# Fitting a minibinder to a helix and a strand edge on a cyanobacterial deaminase

How does a small protein cover a greasy patch while also satisfying the polar backbone beside it? That was the problem posed by our target, a CMP/dCMP-type deaminase domain-containing protein from Cyanophyceae. The site set a helix bearing hydrophobic side chains next to a strand edge, with charged groups around the rim.

The target sequence was: MSPNLKKEDLRNNAALIRELYLRKPVGRSNVAIAELYLDNNVAFCAGATSKGGSKSPLRTTPTPKSEGGQFQPSIDSRTNRLMDTDAEYKVLSEIAHILEMFYDLQVKGKLYLYTEFQPCESCNSVLRQFREKFPHIEIEVFWDYPYPP

The starting minibinder, 94 residues long, was: QKKLTAKELVKRLKEIAREIKKDPKLSIKQKHKVLKLLKSVDVDVDDFNVESDVDEDGISVRVEFGFSPKSGRSALGVFINFGNETRMFPTFLN

Structure prediction before any mutation:
């Protein structure tokens, strides 16, 4: 499948998540969705919004790595808050937990990540941590809108 | 550790069935066969590692338990094999 067709497919799936969970046009909130295709022909996906509770398919904030979780989000220099509600952080943390439970760190595959907004610096740091943890998973990232919104 | 009951497994299989019904990339024939196989999964509480027979089109369903000793987390994985691709539907148990 060409990159443009994959991006469009993921965009359409993200739009469904937005309709089901946020019920608002694109604004300040974000939606992210990932599809992972492993070399053993197993595939799965995860989706999230930047909102909590019932406004996201992944409802809870992932535990940061400093507290035993998968990845460490950055601290926002303006607010001094941990940036642990980002949709990309939720999706990548979920995928990493699944890979840890059913596979190992050497698993090979291709990850397609779509996010409505360009990944911020914290989310790019989490992507880097994911690449370091799973060095044999190729990652392709798509977005439509510039960050910040 | 939190125990998975047969009732919880049935609920998760129904949720997966709803996702299958909504998938525009699957043919009506594929949807029908997967939904039939999901209904046939033996939900015996004592055995969560179960696998359906492979049907005439190569479609099968299996359920696996996943555990990470590092995190102490566990998940149920429902794997639907479509012949050329297997889709996995994980659900965290803790």
């Amino acid at each position: 499948m060409s990159p443009n067709l994959k991006k469009e497919d993921l965009r359409n799936n993200a739009a469904l998540i937005r309709e089901l969970y946020l019920r608002k046009p694109v604004g300040r909130s974000n939606v992210a969705i990932a599809e992972l295709y492993l070399d053993n022909n197993v595939a799965f996906c995860a989706g999230a919004t930047s909102k909590g509770g019932s406004k996201s398919p992944l409802r809870t904030t992932p535990t940061p790595k400093s507290e035993g979780g998968q990845f460490q989000p950055s601290i926002d220099s303006r607010t001094n808050r941990l940036m642990d509600t980002d949709a990309e952080y939720k999706v990548l943390s979920e995928i990493a937990h699944i890979l840890e439970m059913f596979y190992d760190l050497q698993v090979k595959g291709k990850l397609y990540l779509y996010t409505e907004f360009q990944p911020c610096e914290s989310c790019n740091s989490v992507l880097r941590q994911f690449r370091e943890k799973f060095p044999h998973i190729e990652i392709e990232v798509f977005w439509d809108y510039p960050y910040p919104p | 550790q939190k125990k998975l009951t047969a009732k919880e497994l049935v609920k998760r299989l129904k949720e997966i069935a709803r996702e299958i019904k909504k998938d525009p990339k699957l043919s009506i024939k594929q949807k029908h066969k997967v939904l039939k196989l999901l209904k046939s999964v033996d939900v015996d509480v004592d055995d969560f590692n179960v696998e359906s027979d492979v049907d005439e089109d190569g479609i099968s369903v299996r359920v696996e338990f996943g555990f990470s000793p590092k995190s102490g987390r566990s998940a149920l994985g429902v794997f639907i094999n479509f012949g050329n691709e297997t889709r996995m539907f994980p659900t965290f148990l803790n």

Every structure and every change in binding that I describe was computed, and none was measured.

In the starting model, the binder's third strand paired with the target's strand edge, Thr86 making backbone hydrogen bonds to target Asn41 and Ala43, and Met88 to target Ala43. Binder Ala75, Phe79, Met88, Pro90 and Phe92 covered the hydrophobic surface, while binder Lys25 formed a salt bridge with target Asp9. A script chose the substitutions, making each candidate from the running best, which at first was this design.

## Glu64→Ile

We begin on the binder's first strand, where Glu64, which only grazed target Phe102, became isoleucine. This variant was predicted to lose a great deal of affinity and was dropped. It could not be placed reliably on the target, so there were no contacts to explain why a greasier side chain did so badly near an aromatic ring.

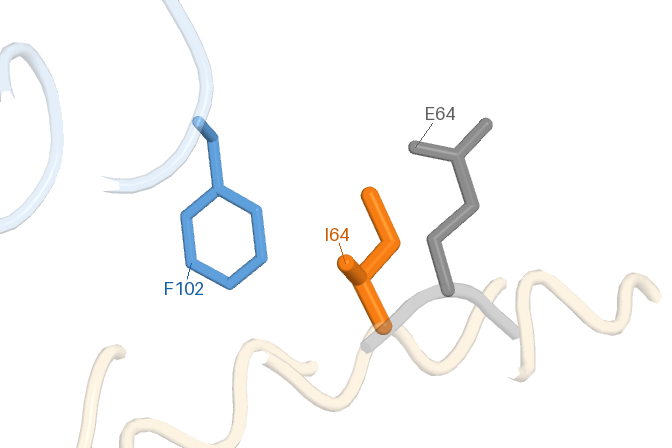
Binder Glu64→Ile beside target Phe102, with the old side chain in gray, the new one in orange and the target in blue. The close-ups each come from a single predicted structure, whose polar contacts are dashed; the discussion ignores those that don't recur across predictions.

## Arg73→Pro/Met88→Leu

Binder Arg73, in the second strand, hydrogen-bonded to target His97 and lay against it and Met101, while binder Met88 rested on target Phe44, Ile98 and Phe102. With proline and leucine in their places, the binder ended up with far worse predicted binding, and the pair was discarded.

No convincing complex emerged. Proline removes the arginine's hydrogen bond and lacks the backbone NH used in strand pairing, which made it a plausible culprit, but neither substitution was tried alone.

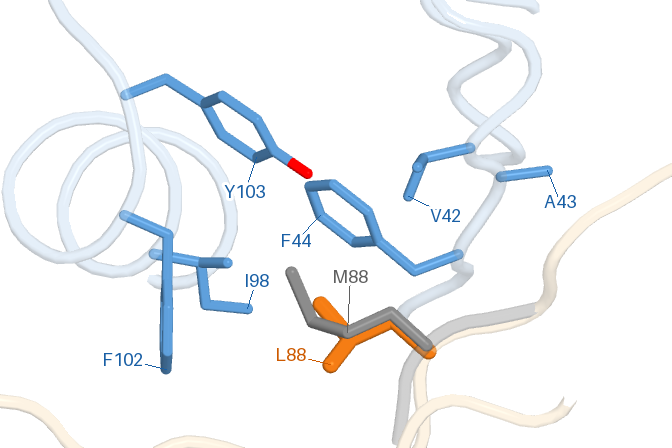
Binder Met88→Leu, laid onto the earlier design's pose, with target Val42, Ala43, Phe44, Ile98, Phe102 and Tyr103.

## Glu85→Asn

Here we examined asparagine in place of binder Glu85, a loop residue that leaned on target Ala43. Predicted binding was essentially unaffected, and the running best stood. The asparagine merely brushed target Asn41, suggesting that neither the glutamate's charge nor its packing was essential.

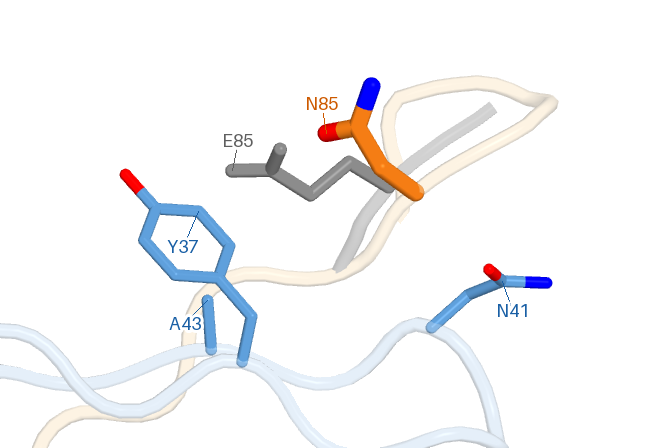
Binder Glu85→Asn with target Tyr37, Asn41 and Ala43.

## Glu85→Pro

The same binder glutamate, resting against target Ala43, was next changed to proline. Introducing it sharply lowered the predicted affinity, and it was not kept. The binder had no dependable placement. Since asparagine had been tolerated, the likelier trouble was proline's rigid backbone, immediately before the strand that paired with the target.

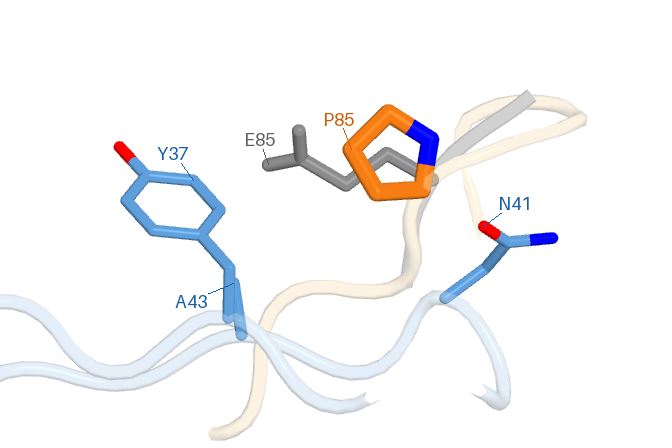
Binder Glu85→Pro, laid onto the earlier design's pose, with target Tyr37, Asn41 and Ala43.

## Leu26→Phe

Binder Leu26 sat in a loop with no lasting contact to the target. After its replacement by phenylalanine, the binder was predicted to hold on about as tightly as the running best, which stayed in place.

The ring found no steady partner on the target either. Elsewhere, binder Phe67 gained a backbone hydrogen bond to target Met101, and binder Ala75 and Arg87 settled against target Met101 and Ala43, respectively, without evident benefit.

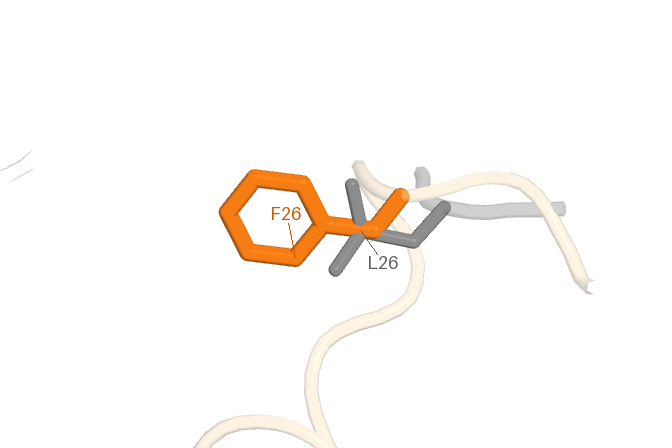
Binder Leu26→Phe, with no target residue near enough to draw.

## Leu76→Asp

This candidate put aspartate at binder Leu76, a second-strand residue in faint contact with target Phe102. The computed outlook for binding was strongly negative, so leucine stayed. No trustworthy pose was found. Aspartate is a poor strand former and costly to bury, so it may have unsettled the sheet that presented the binding residues.

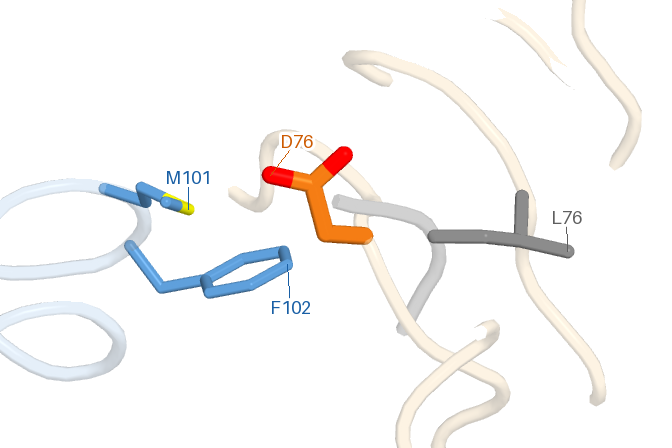
Binder Leu76→Asp, overlaid on the earlier design's pose, with target Met101 and Phe102.

## Phe65→Ala/Glu85→Phe

One ring was removed from the binder and another added. Its first-strand Phe65 had skimmed target Phe102, and its Glu85 had lain against target Ala43. The double variant lost much of its predicted affinity and was set aside. It had no reliable docking arrangement, and this candidate alone could not tell us which substitution was responsible.

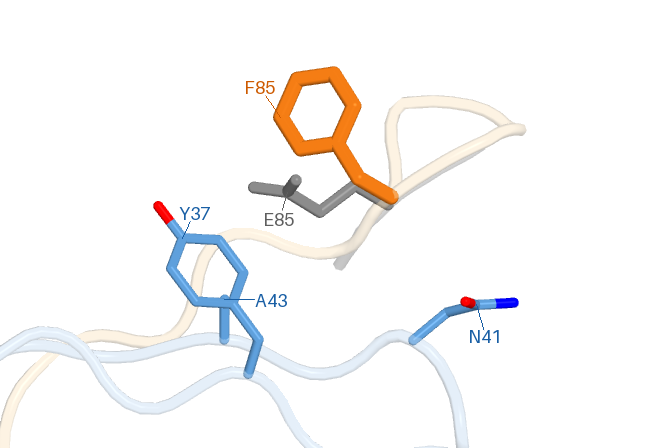
Binder Glu85→Phe, overlaid on the earlier design's pose, with target Tyr37, Asn41 and Ala43.

## Val54→Glu

Binder Val54 was a loop residue without a persistent target contact. With glutamate there, the binder ended up binding about as well as before in the prediction, and the substitution was not adopted.

The glutamate also made no steady contact, probably leaving its charge in water. Binder Phe67 and Ala75 picked up the same contacts with target Met101 seen earlier, and binder Lys25 no longer sat near the like charge of target Lys6.

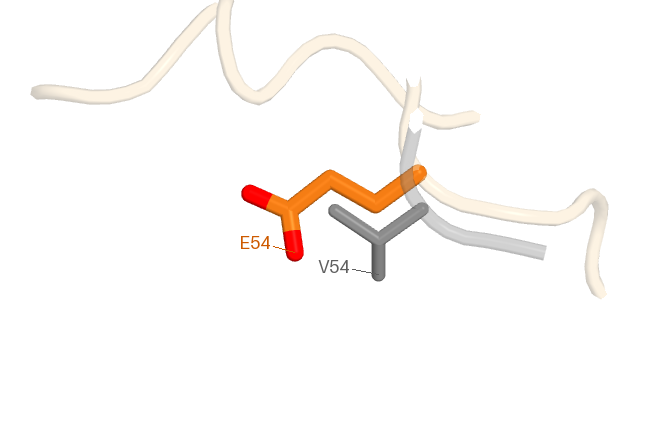
Binder Val54→Glu, with no target residue within drawing range.

## Leu76→Pro

Here we returned to binder Leu76, at the fringe of target Phe102, and examined proline. Predicted binding was greatly diminished, and the candidate was rejected. Its position on the target was uncertain. Proline and aspartate both suit strands poorly and both remove leucine's hydrophobic bulk, so a structural role for this leucine would fit both results.

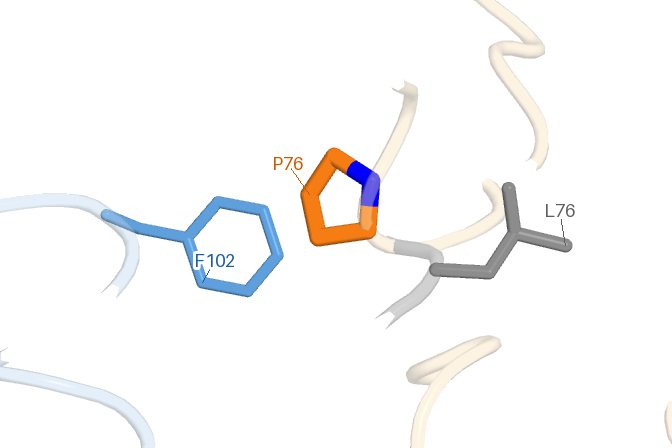
Binder Leu76→Pro, laid onto the earlier design's pose, with target Phe102.

## Phe65→Ala

Now binder Phe65, with its glancing contact to target Phe102, was changed by itself. Introducing alanine lowered the computed affinity steeply, and the ring was retained.

Again there was no credible pose. The ring may have braced the binder's own fold. Its removal was enough to account for the earlier double substitution's result, leaving the effect of Glu85→Phe unknown.

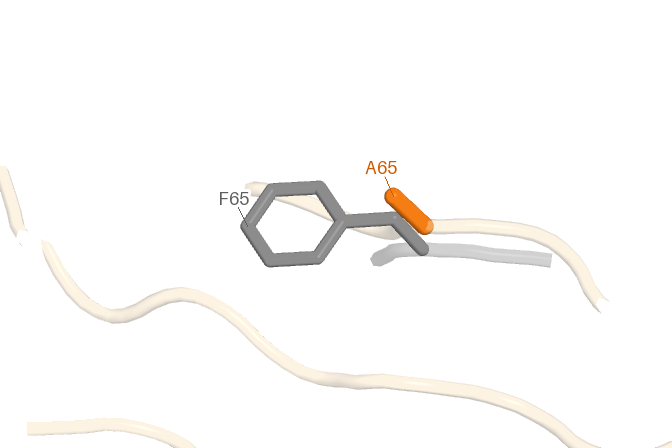
Binder Phe65→Ala, with no target residue close enough to appear.

## Asn84→Ser

Binder Asn84, in the loop before the third strand, lightly touched target Asn41. After the change to serine, the modelled grip was about as tight as that of the running best, which was kept. Serine preserved the light touch, plausibly because it too is small and polar. The contacts from binder Phe67 and Ala75 to target Met101 appeared once more.

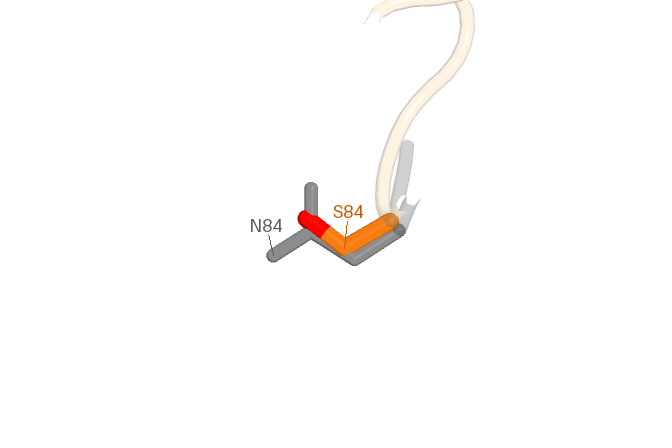
Binder Asn84→Ser, with no target residue near enough to show.

## Thr86→Ala/Met88→Thr

These substitutions fell on the binder's pairing strand. Besides their backbone hydrogen bonds, its Thr86 lay against target Val42, and its Met88 against target Phe44, Ile98 and Phe102. The predicted outlook with alanine and threonine was very unfavorable, and neither was carried forward.

The complex could not be modelled with confidence. Shortening both side chains may have stripped away packing that supported the strand pairing, although their separate effects were unresolved.

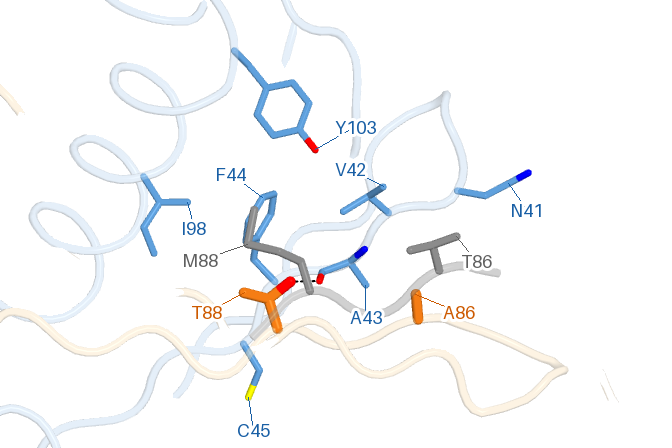
Binder Thr86→Ala/Met88→Thr with target Asn41, Val42, Ala43, Phe44, Cys45, Ile98 and Tyr103.

## Lys70→Asn/Met88→Ile

Here asparagine replaced binder Lys70, a loop residue near the like charge of target Lys133, and isoleucine replaced binder Met88 on target Phe44, Ile98 and Phe102. Predicted binding was little affected, and the running best remained.

Binder Asn70 hydrogen-bonded to target Glu100 and nestled against it. Binder Ile88 kept the backbone bond to target Ala43 but traded methionine's packing partners for target Val42. Meanwhile binder Phe79 lost target Val42, binder Pro90 reached target Phe44, and binder Lys25 was no longer near target Lys6. Both substitutions might have been neutral, or a gain might have offset a loss.

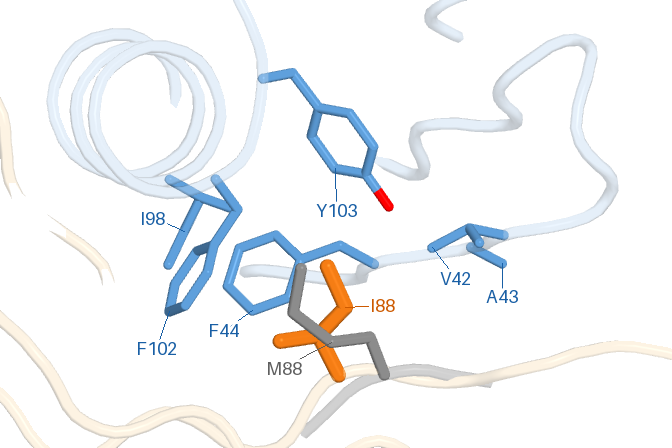
Binder Met88→Ile with target Val42, Ala43, Phe44, Ile98, Phe102 and Tyr103.

## Asn84→Leu

Binder Asn84, just within reach of target Asn41, next became leucine. This variant suffered a large predicted loss of affinity and was dropped. It yielded no reliable pose. Given that serine had been tolerated, the loop may have needed a small polar residue comfortable in a turn.

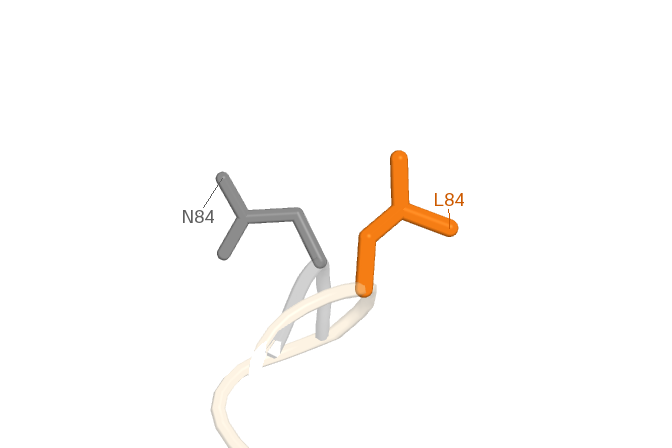
Binder Asn84→Leu, laid onto the earlier design's pose, with no target residue close enough to draw.

## Gly66→Thr

Binder Gly66, in the first strand, grazed target Met101 and Phe102. With threonine there, the binder ended up far worse in predicted binding, so glycine stayed. No well-defined complex was obtained. A branched side chain may have found no room where the sheet approached the target helix.

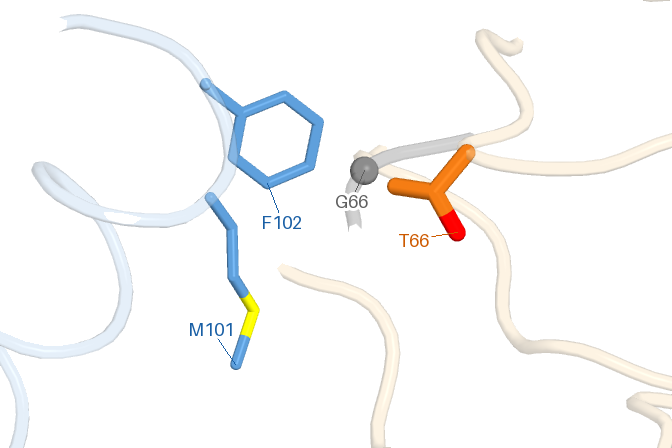
Binder Gly66→Thr, overlaid on the earlier design's pose, with target Met101 and Phe102.

## Phe67→Tyr/Glu85→Gly

Here we examined tyrosine at binder Phe67, a first-strand residue that brushed target Met101, together with glycine at binder Glu85, which leaned on target Ala43. Predicted binding was enhanced, and this candidate became the running best.

Binder Tyr67 made a backbone hydrogen bond with target Met101, binder Gly85 lightly touched target Asn41, and binder Lys25 lost its proximity to target Lys6. That hydrogen bond did not involve the new hydroxyl, and it had also appeared with phenylalanine in neutral candidates, so it was an incomplete explanation. Glycine may have eased the turn into the third strand, but neither substitution could be credited alone.

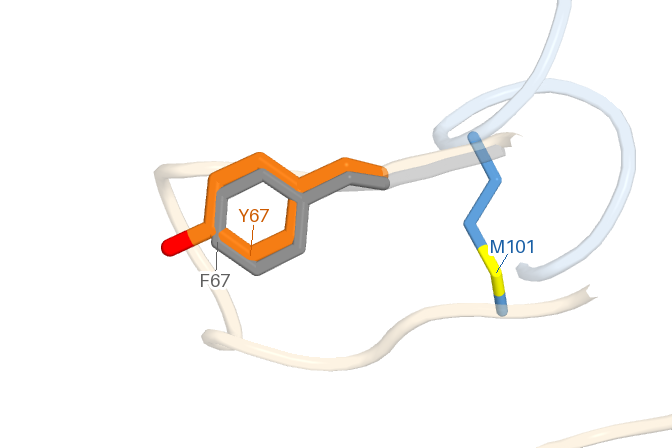
Binder Phe67→Tyr with target Met101.

## Lys70→Asn

In the binder now carrying Tyr67 and Gly85, Lys70 made only slight contact with target Glu100. Introducing asparagine raised the predicted affinity, and the substitution joined the running best.

The asparagine touched target Glu100 just as lightly, so the contacts did not explain the gain. Its earlier neutral showing might have reflected a cost from Met88→Ile, or simply the different background.

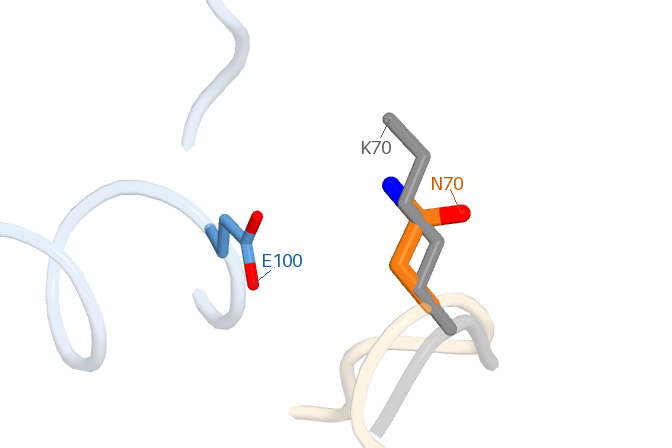
Binder Lys70→Asn with target Glu100.

## Phe67→Tyr/Lys70→Asn/Glu85→Gly

That candidate was the best overall, with the sequence: QKKLTAKELVKRLKEIAREIKKDPKLSIKQKHKVLKLLKSVDVDVDDFNVESDVDEDGISVRVEFGYSPNSGRSALGVFINFGNGTRMFPTFLN

Its predicted binding was far better than that of the starting design, although the modelled interface carried only moderate confidence.

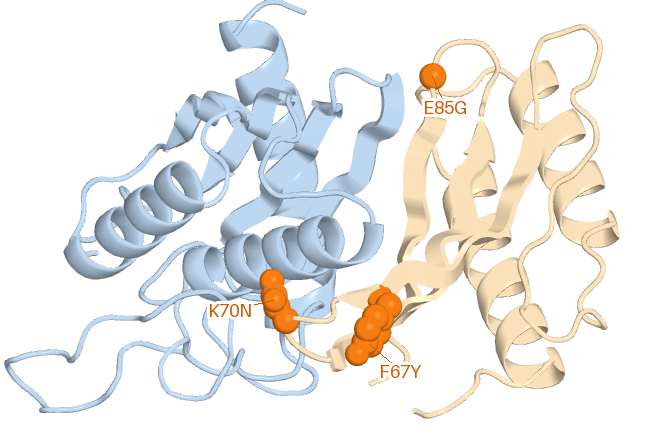
The whole final complex, with the target in pale blue, the binder in pale orange and the side chains that differ from the start as orange spheres.

So what did this target want? The predictions favored a binder strand paired with target Asn41 and Ala43 through Thr86 and Met88, beside a broad hydrophobic face. On that face, binder Met88 reached target Phe44, Ile98 and Phe102, and isoleucine was tolerated there in the company of Asn70. Aromatic binder Phe79 covered target Val42 and Phe102, and binder Phe92 lay along target Glu94, His97, Ile98 and Met101, with the binder's compact Ala75 and Pro90 filling in. Those last four positions were never varied, so their case rested on modelled contacts.

Polar contacts lined the rim. Binder Lys25 paired with target Asp9, binder Arg73 and Ser68 hydrogen-bonded to target His97 and Glu100, respectively, and the backbone of binder Tyr67 met that of target Met101.

Within the binder, the predictions favored asparagine at 70, a small polar residue at 84, and tyrosine at 67 together with glycine at 85. They disfavored proline at 76 or 85, aspartate at 76, leucine at 84, and shortening 86 and 88 together. They also favored keeping Glu64, Phe65, Gly66 and Leu76, strand residues that hardly touched the target, yet whose every tested replacement came at a large predicted cost.